# Reading the interface of a minibinder for TerB

The surface in question lies on the tellurite resistance protein TerB from Bacteroidota. It runs from a helix near the start of the chain, across a loop and its adjoining helix, to a helix near the end. The binder is a helical miniprotein of 90 residues.

Target sequence: MIGFFEHQYLSYKKNHIKNLLALAKVDGHMHEKEEALLYKIGKRYGLKDRQVKELVDSDEKHFMNVPDNHNDRMNLLYDLVLMVYADDVVDKHEIEFCEEAVEQFGMKKELVKWLLEEFHKGTPPPPDEWEEIKRAARENFSIQN

Starting binder: MTDVEEIMQSKKKWMYEVFEKMKAYARSKGMSKKEIEAFFQEGLEMFQKEREVVVKDEAKSPEDAKYIKEEFKKAIEDLKKKFREFLASQ

The predicted pose of the binder on its target:
């Protein structure tokens, strides 16, 4: 049935947005600039604004659902760092959320500070630099054993 | 393991999980063999669409694109075999 496959196709993309919502609502309130950024990210992931709005408006508690590969974990961190920088103030609770996420990825929490520095001055790394950052993160911040 | 190898492990896992859900759904609806065949064909089309997305988004070289396409092909061929076994069991 058409509805069955549409649901399966979109479910993992919606998971990415759910992870970002968990960060955005970490203190119970979502900043206006963070909400705007979620719609931009949702569009990049092929979600319609209506689909993002359904997730944003949901009363469901969102917990981190860890991606199962390094590439998807790092691309989630990319968007998490964008969310942390979305307003003028870097929030301690959002940094702690990112540190907990990184540890769930099997990586050292110091990766968060390192990534924040790579996004310093509000400009995310360009795509070719991001590929190298993903590789460097695995090499330098993986928890061994 | 390279980044595209990890991505493909994840995508193949997803395809097999969808296939298991398709079997459960087909059973729960009491689909005829003809309906099951059409349903499986729709699933194959979704997997092929996802292949195109992954190539576009994740291939950083022609070698990456070739690897992604080959891994999708292997998984789809295996799923076609498993589908024939499922259909025969109905």
């Amino acid at each position: 049935m058409i509805g069955f496959f549409e649901h399966q196709y979109l479910s993992y993309k919606k998971n990415h947005i759910k992870n970002l919502l968990a960060l955005a609502k970490v203190d119970g309130h979502m900043h206006e600039k963070e909400e705007a950024l979620l719609y931009k990210i949702g569009k990049r992931y092929g979600l319609k604004d209506r689909q993002v709005k359904e997730l944003v408006d949901s009363d469901e508690k969102h917990f981190m659902n860890v991606p199962d590969n390094h590439n998807d974990r790092m691309n989630l961190l990319y968007d998490l760092v964008l969310m942390v920088y979305a307003d003028d103030v870097v929030d301690k609770h959002e940094i702690e959320f990112c540190e907990e996420a990184v540890e769930q990825f099997g990586m050292k929490k110091e990766l968060v500070k390192w990534l924040l520095e790579e996004f310093h001055k509000g400009t995310p790394p360009p795509p070719d630099e991001w590929e190298e950052i993903k590789r460097a993160a695995r090499e330098n911040f993986s928890i061994q054993n | 393991m390279t980044d595209v190898e990890e991505i493909m492990q994840s995508k193949k896992k997803w395809m097999y999980e969808v296939f298991e859900k398709m079997k459960a759904y087909a059973r729960s609806k009491g689909m005829s063999k003809k309906e099951i065949e059409a349903f499986f064909q729709e699933g194959l089309e979704m997997f092929q669409k996802e292949r195109e997305v992954v190539v576009k988004d994740e291939a950083k070289s022609p070698e990456d694109a070739k690897y992604i396409k080959e891994e999708f092909k292997k998984a789809i061929e295996d799923l076609k075999k498993k589908f024939r076994e499922f259909l025969a069991s109905q």

Every structure here is computed, and each effect on binding is a judgment drawn from a model's assessment of the interface, with nothing measured. Each variant is built on the running best and compared with it. Mutations always refer to the binder, and target residues are labelled as such.

## The binder's first two helices

Q: The starting design has no reliable docking position, so its residues have no known partners. How does D3F/E42I, in helices 1 and 2 respectively, affect predicted recognition of the target?

A: Recognition suffers in the model. Trading these acids for hydrophobic side chains leaves the binder unplaced, with no contacts to explain the decline.

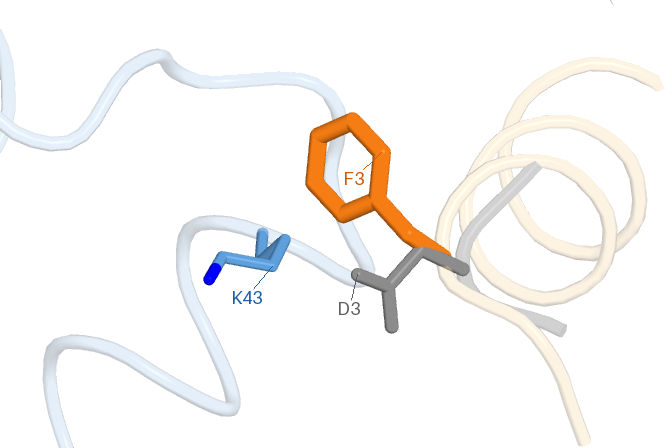
D3F near target Lys43, with the old binder overlaid on the new pose; close-ups show old side chains in gray, new ones in orange and target residues in blue. Only one of the repeated predictions is pictured each time, with dashes for its possible hydrogen bonds; a bond that most other predictions lack is treated as absent in the text.

Q: Suppose we swap in E6Y, at another helix 1 acid with no assignable contacts. Would that be an upgrade for binding?

A: No, a predicted downgrade. The docking stays uncertain with the aromatic ring, and the starting design remains the running best.

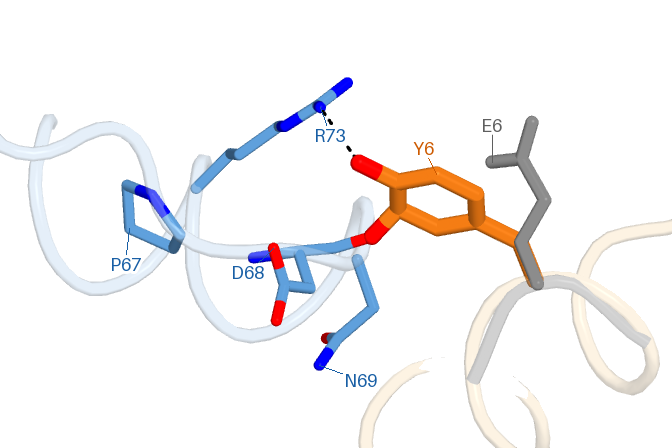
E6Y near target Pro67, Asp68, Asn69 and Arg73, with the old binder overlaid on the new pose.

Q: Assume K21S shortens a helix 1 lysine, also without known partners. Is binding predicted to drop?

A: Yes, it is predicted to drop. Serine generally favors helices less than lysine does, but without a trustworthy pose the cause is open.

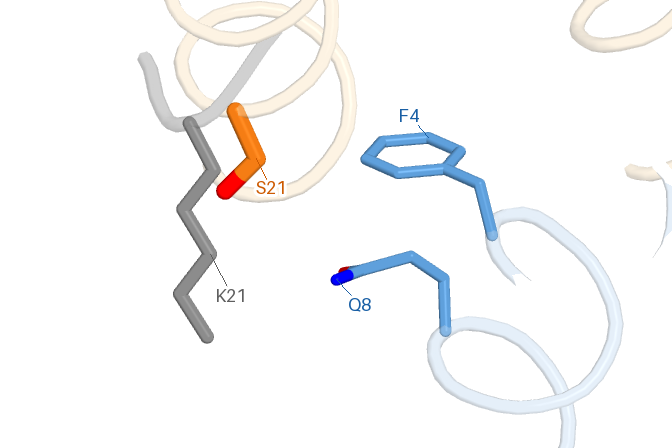
K21S with target Phe4 and Gln8.

Q: Ile7, early in helix 1, likewise has no established contacts. For binding, is I7L an upgrade or a downgrade?

A: A large predicted upgrade, and the new running best. The model now places the binder with confidence, although Leu7 only grazes target Asn69, Asn71 and Asp72. Such light contact hardly explains the gain. Leucine branches farther from the backbone than isoleucine, so it may sit more comfortably in the helix.

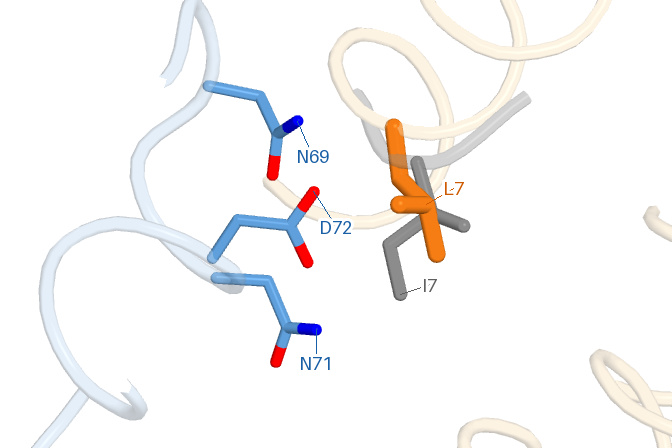
I7L with target Asn69, Asn71 and Asp72.

## Polar contacts and the target's aromatic face

Q: Lys11 in helix 1 hydrogen-bonds to target Tyr12, while Phe39 in helix 2 rests against target Met1, Phe4 and Phe5. What does K11A/F39L do to predicted recognition?

A: Recognition suffers badly, and the model loses its settled pose. Alanine cannot make the lysine's hydrogen bond, a plausible cause, though this pair does not separate the two mutations.

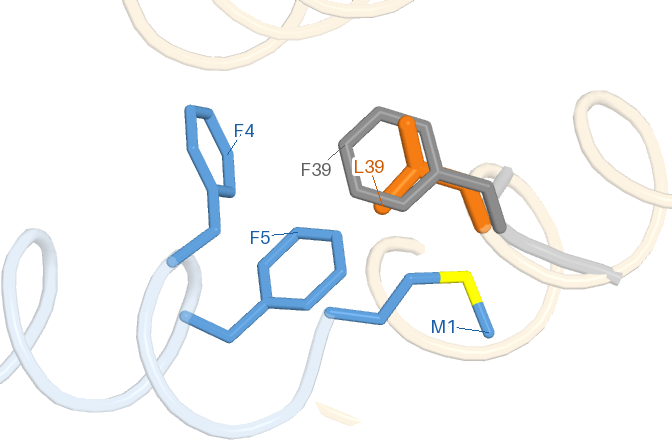
F39L overlaid on the earlier pose, with target Met1, Phe4 and Phe5.

Q: Asp3 lies against target His70 and forms a salt bridge with target Arg138; Glu42 leans on target Phe5. Would swapping in D3Q/E42Y be an upgrade?

A: No, a steep predicted downgrade, with no dependable docking. Neutral glutamine cannot form the salt bridge, and tyrosine may crowd target Phe5. Either could be responsible.

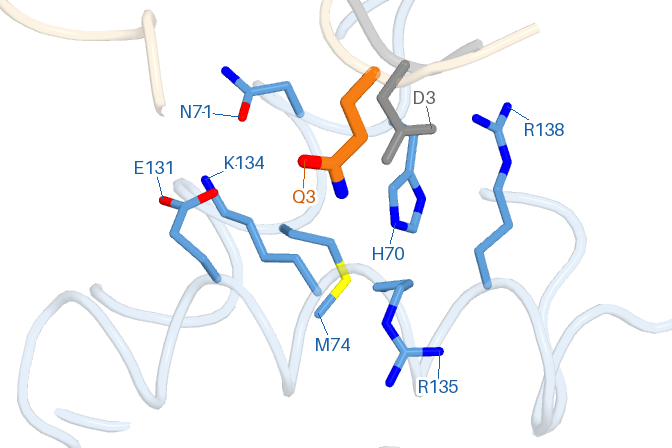
D3Q overlaid on the earlier pose, with target residues including His70, Lys134 and Arg138.

Q: Glu6 touches target Asn69, hydrogen-bonds to the backbone of target His70 and pairs with target Arg138. In helix 2, Glu50 lies against and hydrogen-bonds to target Tyr9 and Tyr12, and pairs with target Lys13. Is binding predicted to drop with E6L/E50D?

A: Yes, it is predicted to drop sharply, and the placement becomes uncertain. Leucine offers none of the polar chemistry of Glu6, while aspartate keeps the charge of Glu50 but may fall short of its partners.

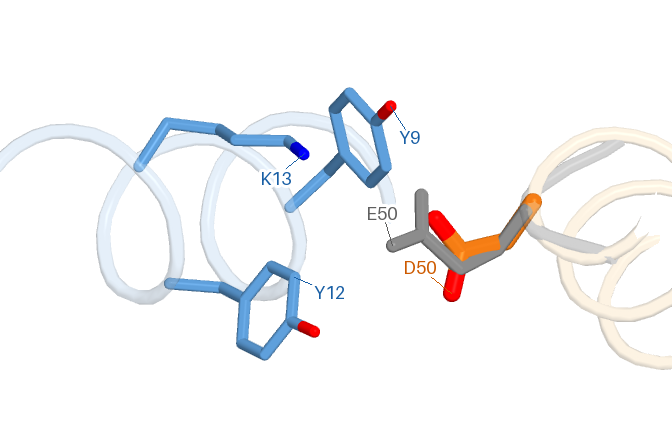
E50D overlaid on the earlier pose, with target Tyr9, Tyr12 and Lys13.

## The binder's loop and the edges of the aromatic face

Q: Ala59, in the loop after helix 2, makes no lasting contact with the target. Is A59G an upgrade or a downgrade?

A: Neither; the model sees a sideways move, and the mutation is not kept. Glycine also stays clear of the target. Neighboring Glu58 no longer sits near the like charge of target Asp72, but that brings no evident benefit.

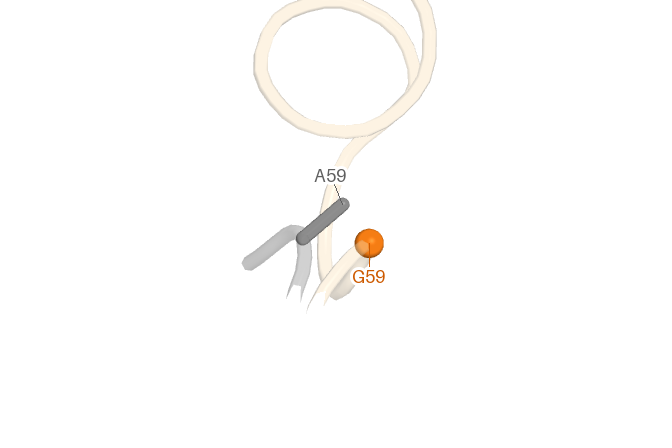
A59G, with no target residue close enough to draw.

Q: In helix 1, Lys21 brushes target Phe4 and Gln8, and Tyr25 rests on that same Phe4. How does K21V/Y25L affect predicted recognition?

A: Recognition suffers. Both new side chains contact target Phe4, so simply touching the ring is not enough. Leucine may cover it less well than tyrosine, or valine may suit the helix poorly.

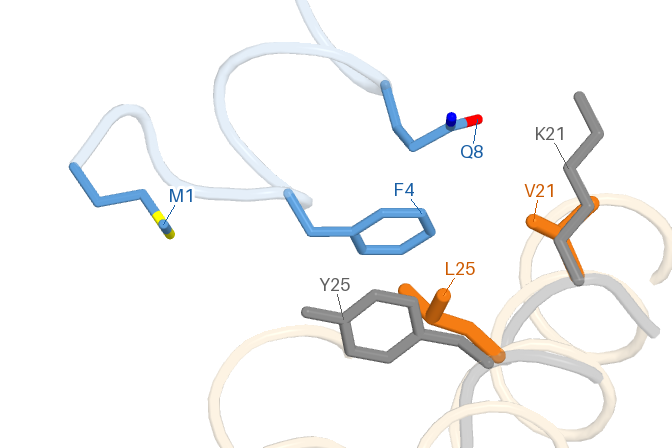
K21V/Y25L with target Met1, Phe4 and Gln8.

Q: Neither Lys49 in helix 2 nor Ala59 in the loop holds a steady contact with the target. Suppose we swap in K49H/A59G: is that an upgrade?

A: Yes, a predicted upgrade, and both mutations are carried forward. His49 settles against target Tyr9, while Gly59 still has no partner and Lys60 loses a salt bridge to target Glu131. Since A59G alone is neutral, the histidine probably supplies the gain, perhaps through ring-to-ring contact.

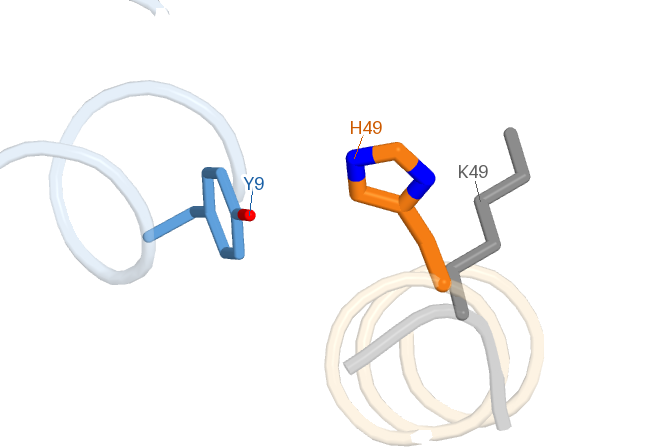
K49H with target Tyr9.

## Helix 1, from the target's tyrosines to its loop

Q: Trp14 in helix 1 lies against target Tyr9 and Tyr12. Assume W14G is introduced. Is binding predicted to drop?

A: Yes, it is predicted to fall a long way, and the binder has no reliable position. Glycine removes the whole aromatic surface and may also loosen the helix.

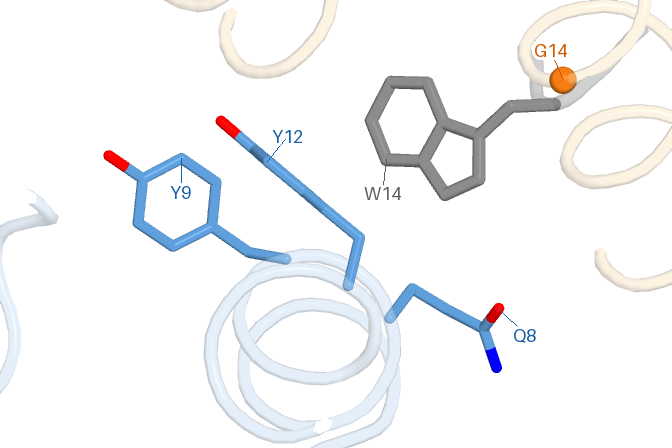
W14G with target Gln8, Tyr9 and Tyr12.

Q: With the same tryptophan against the same tyrosines, is W14I an upgrade or a downgrade?

A: A large predicted downgrade. Isoleucine still reaches both rings, Lys21 gains a hydrogen bond to target Gln8, and Phe47 meets target Tyr9. However, His49 leaves that tyrosine, and Glu50 loses its hydrogen bond to it and its salt bridge to target Lys13. Together, the two substitutions suggest that the broad tryptophan ring keeps its neighbors correctly seated.

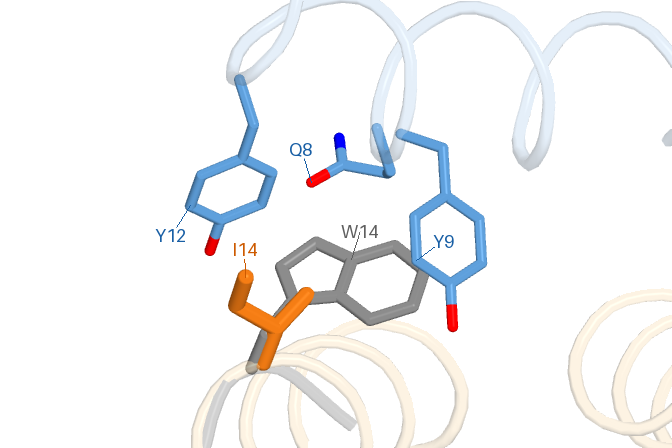
W14I with target Gln8, Tyr9 and Tyr12.

Q: Glu6 engages target Asn69, His70 and Arg138, while Ser10, a helical turn away, nestles against target Asn69 and hydrogen-bonds to it and to target Asp68. What does E6K/S10D do to predicted recognition?

A: Recognition suffers greatly, and no credible pose remains. In the earlier arrangement, Lys6 would face the positive target Arg138 and Asp10 the negative target Asp68. Repulsion at either site could explain the result.

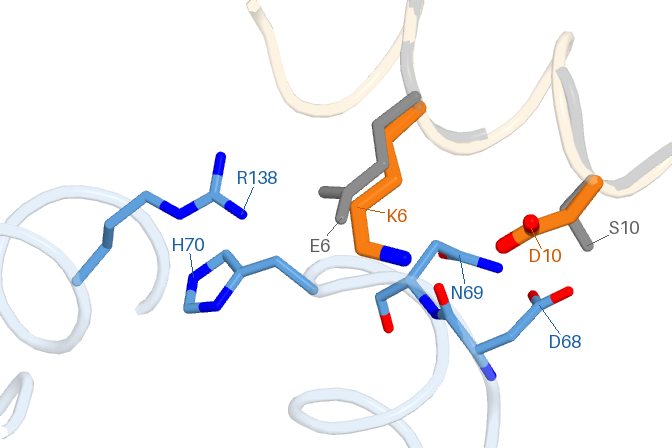
E6K/S10D overlaid on the earlier pose, with target Asp68, Asn69, His70 and Arg138.

## Target Phe4 and Phe5, and the end of helix 2

Q: Phe39 contacts target Phe4 and Phe5. Glu58, at the end of helix 2, hydrogen-bonds to target Asn71 but sits near the like-charged target Glu131. Would F39L/E58S be an upgrade?

A: No, more of a wash in the model, so neither is kept. Leu39 reaches both rings and Ser58 preserves the hydrogen bond, while Val18 gains contact with target Phe5 and Glu42 loses it. Tolerance of leucine here points toward K11A as the trouble in K11A/F39L, though the backgrounds differ.

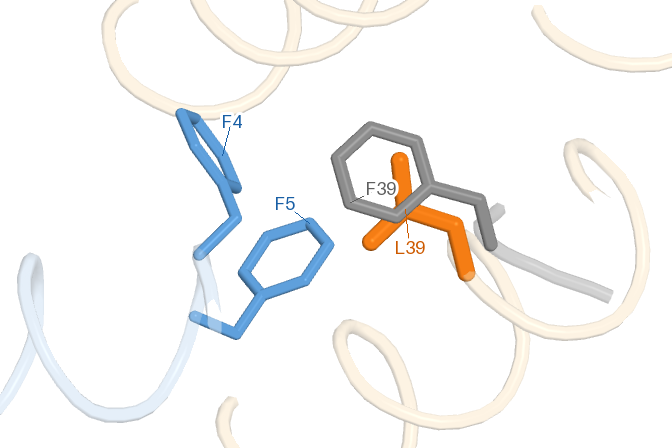
F39L with target Phe4 and Phe5.

Q: Met22 in helix 1 lies against target Phe4 and Phe5; Lys56 in helix 2 has no steady partner. Assume M22F/K56R is introduced. Is binding predicted to drop?

A: No, it is predicted to rise substantially, and this becomes the running best. Phe22 meets both target rings, and Arg56 just reaches target Arg44. Val18 gains contact with target Phe5 as Phe39 and Glu42 lose it, and Glu50 gives up its salt bridge to target Lys13. A snugger aromatic cluster is an appealing explanation, but neither mutation is tested alone.

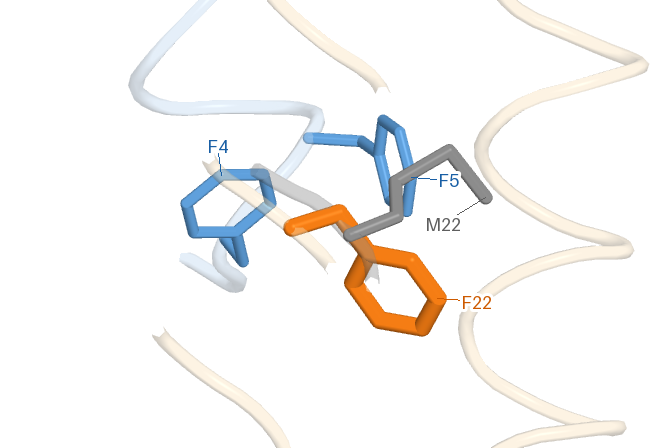
M22F with target Phe4 and Phe5.

Q: Gly43 in helix 2 skims target Phe5, and Glu58 hydrogen-bonds to target Asn71. Is G43L/E58Q an upgrade or a downgrade?

A: A large predicted downgrade. Gln58 keeps the hydrogen bond. Leu43 and Phe39 now press on target Phe5, and Met31 and Phe39 reach target Met1, but Val18 and Phe22 lose target Phe5 and Glu50 no longer lies against target Tyr12. The leucine may wedge into space the target ring needs, although E58Q could contribute.

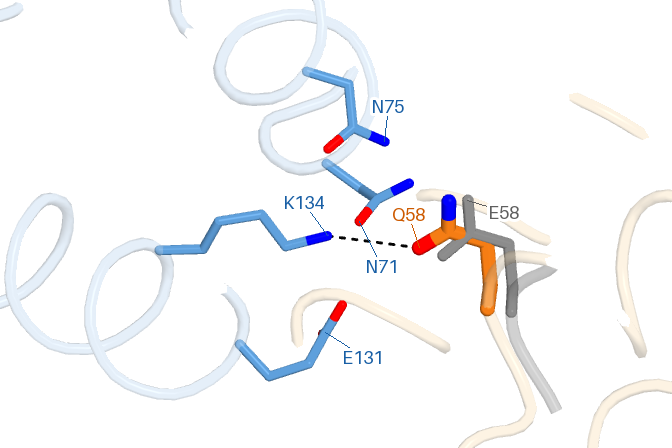
E58Q with target Asn71, Asn75, Glu131 and Lys134.

Q: In the running best, Phe39 touches only target Phe4. How does F39L on its own affect predicted recognition?

A: Recognition improves, and the mutation is kept. Leu39 reaches both target Phe4 and Phe5. With Phe22 now in the cluster, a smaller side chain may fit the remaining space better. The earlier neutral result has both Met22 and E58S, so either could account for the difference.

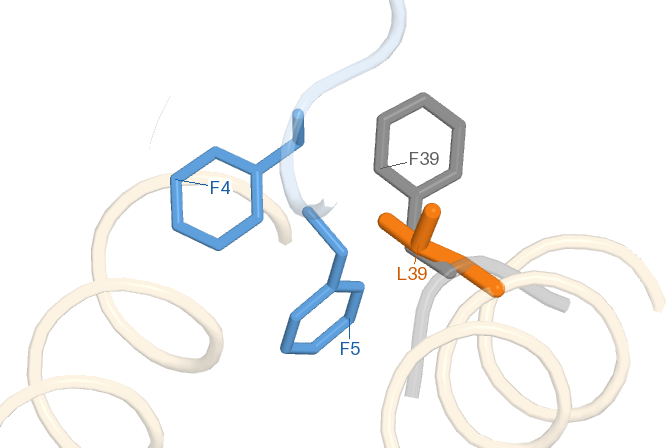
F39L with target Phe4 and Phe5.

Q: Met46 in helix 2 contacts target Phe5 and Tyr9. Glu58 hydrogen-bonds to target Asn71 and Asn75, close to the like charge of target Asp72. Would swapping in M46F/E58S be an upgrade?

A: No, a predicted downgrade. Phe46 keeps the methionine's partners and adds target Glu6. Asp3 and Leu7 settle against target His70 and Asn71 respectively, and Lys11 pairs with target Asp72. But Ser58 only grazes target Asn71, and His49 loses a hydrogen bond to target Tyr9. The lost hydrogen bonds may outweigh the additions, with the blame unresolved between the two mutations.

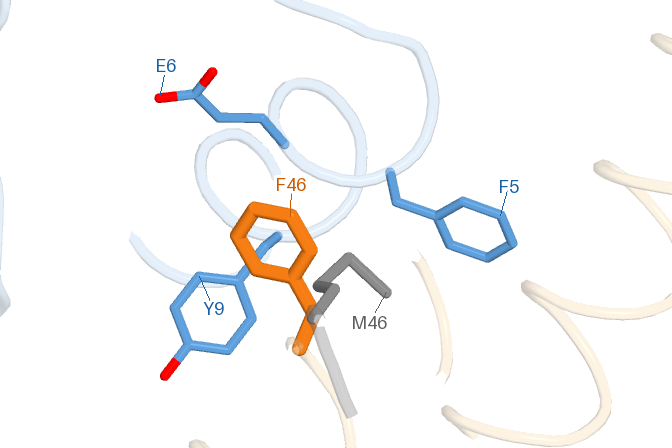
M46F with target Phe5, Glu6 and Tyr9.

## The interface as a whole

The best design carries I7L/M22F/F39L/K49H/K56R/A59G. It has a confidently modelled interface and is predicted to bind far better than the start.

Final binder: MTDVEELMQSKKKWMYEVFEKFKAYARSKGMSKKEIEALFQEGLEMFQHEREVVVRDEGKSPEDAKYIKEEFKKAIEDLKKKFREFLASQ

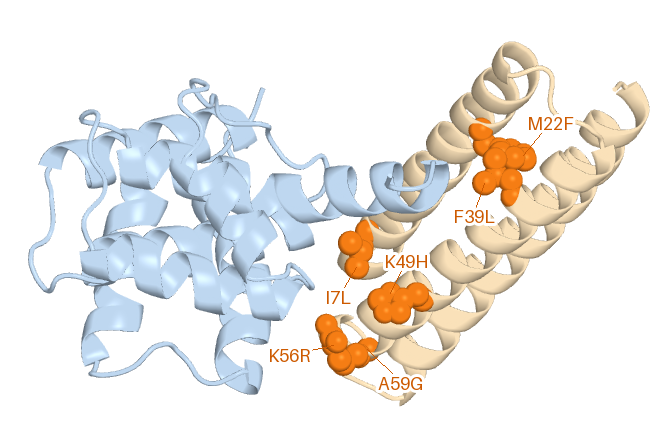
The final complex, with the target in pale blue, the binder in pale orange and side chains that differ from the start as orange spheres.

The predictions favor a fitted hydrophobic cover for target Phe4 and Phe5: aromatic Phe22 and Tyr25, aliphatic Val18 and Leu39, long Lys21 at the rim and flexible Met46 extending toward target Tyr9. At target Tyr9 and Tyr12, they favor the large ring of Trp14, with Lys11, His49 and Glu50 supplying hydrogen bonds.

On the polar side, they favor acids at binder positions 3 and 6 facing target Arg138, a small hydroxyl at 10 beside target Asp68 and Asn69, and leucine at 7. Glu58 hydrogen-bonds to target Asn71 and Asn75, though serine is tolerated there in one pairing.

The predictions argue most directly against shrinking Trp14. With less certainty, since the evidence comes from paired mutations, they also discourage bulk at position 43, removing the polar groups at 3, 6 and 11, shortening Glu50, and placing like charges opposite target Arg138 or Asp68.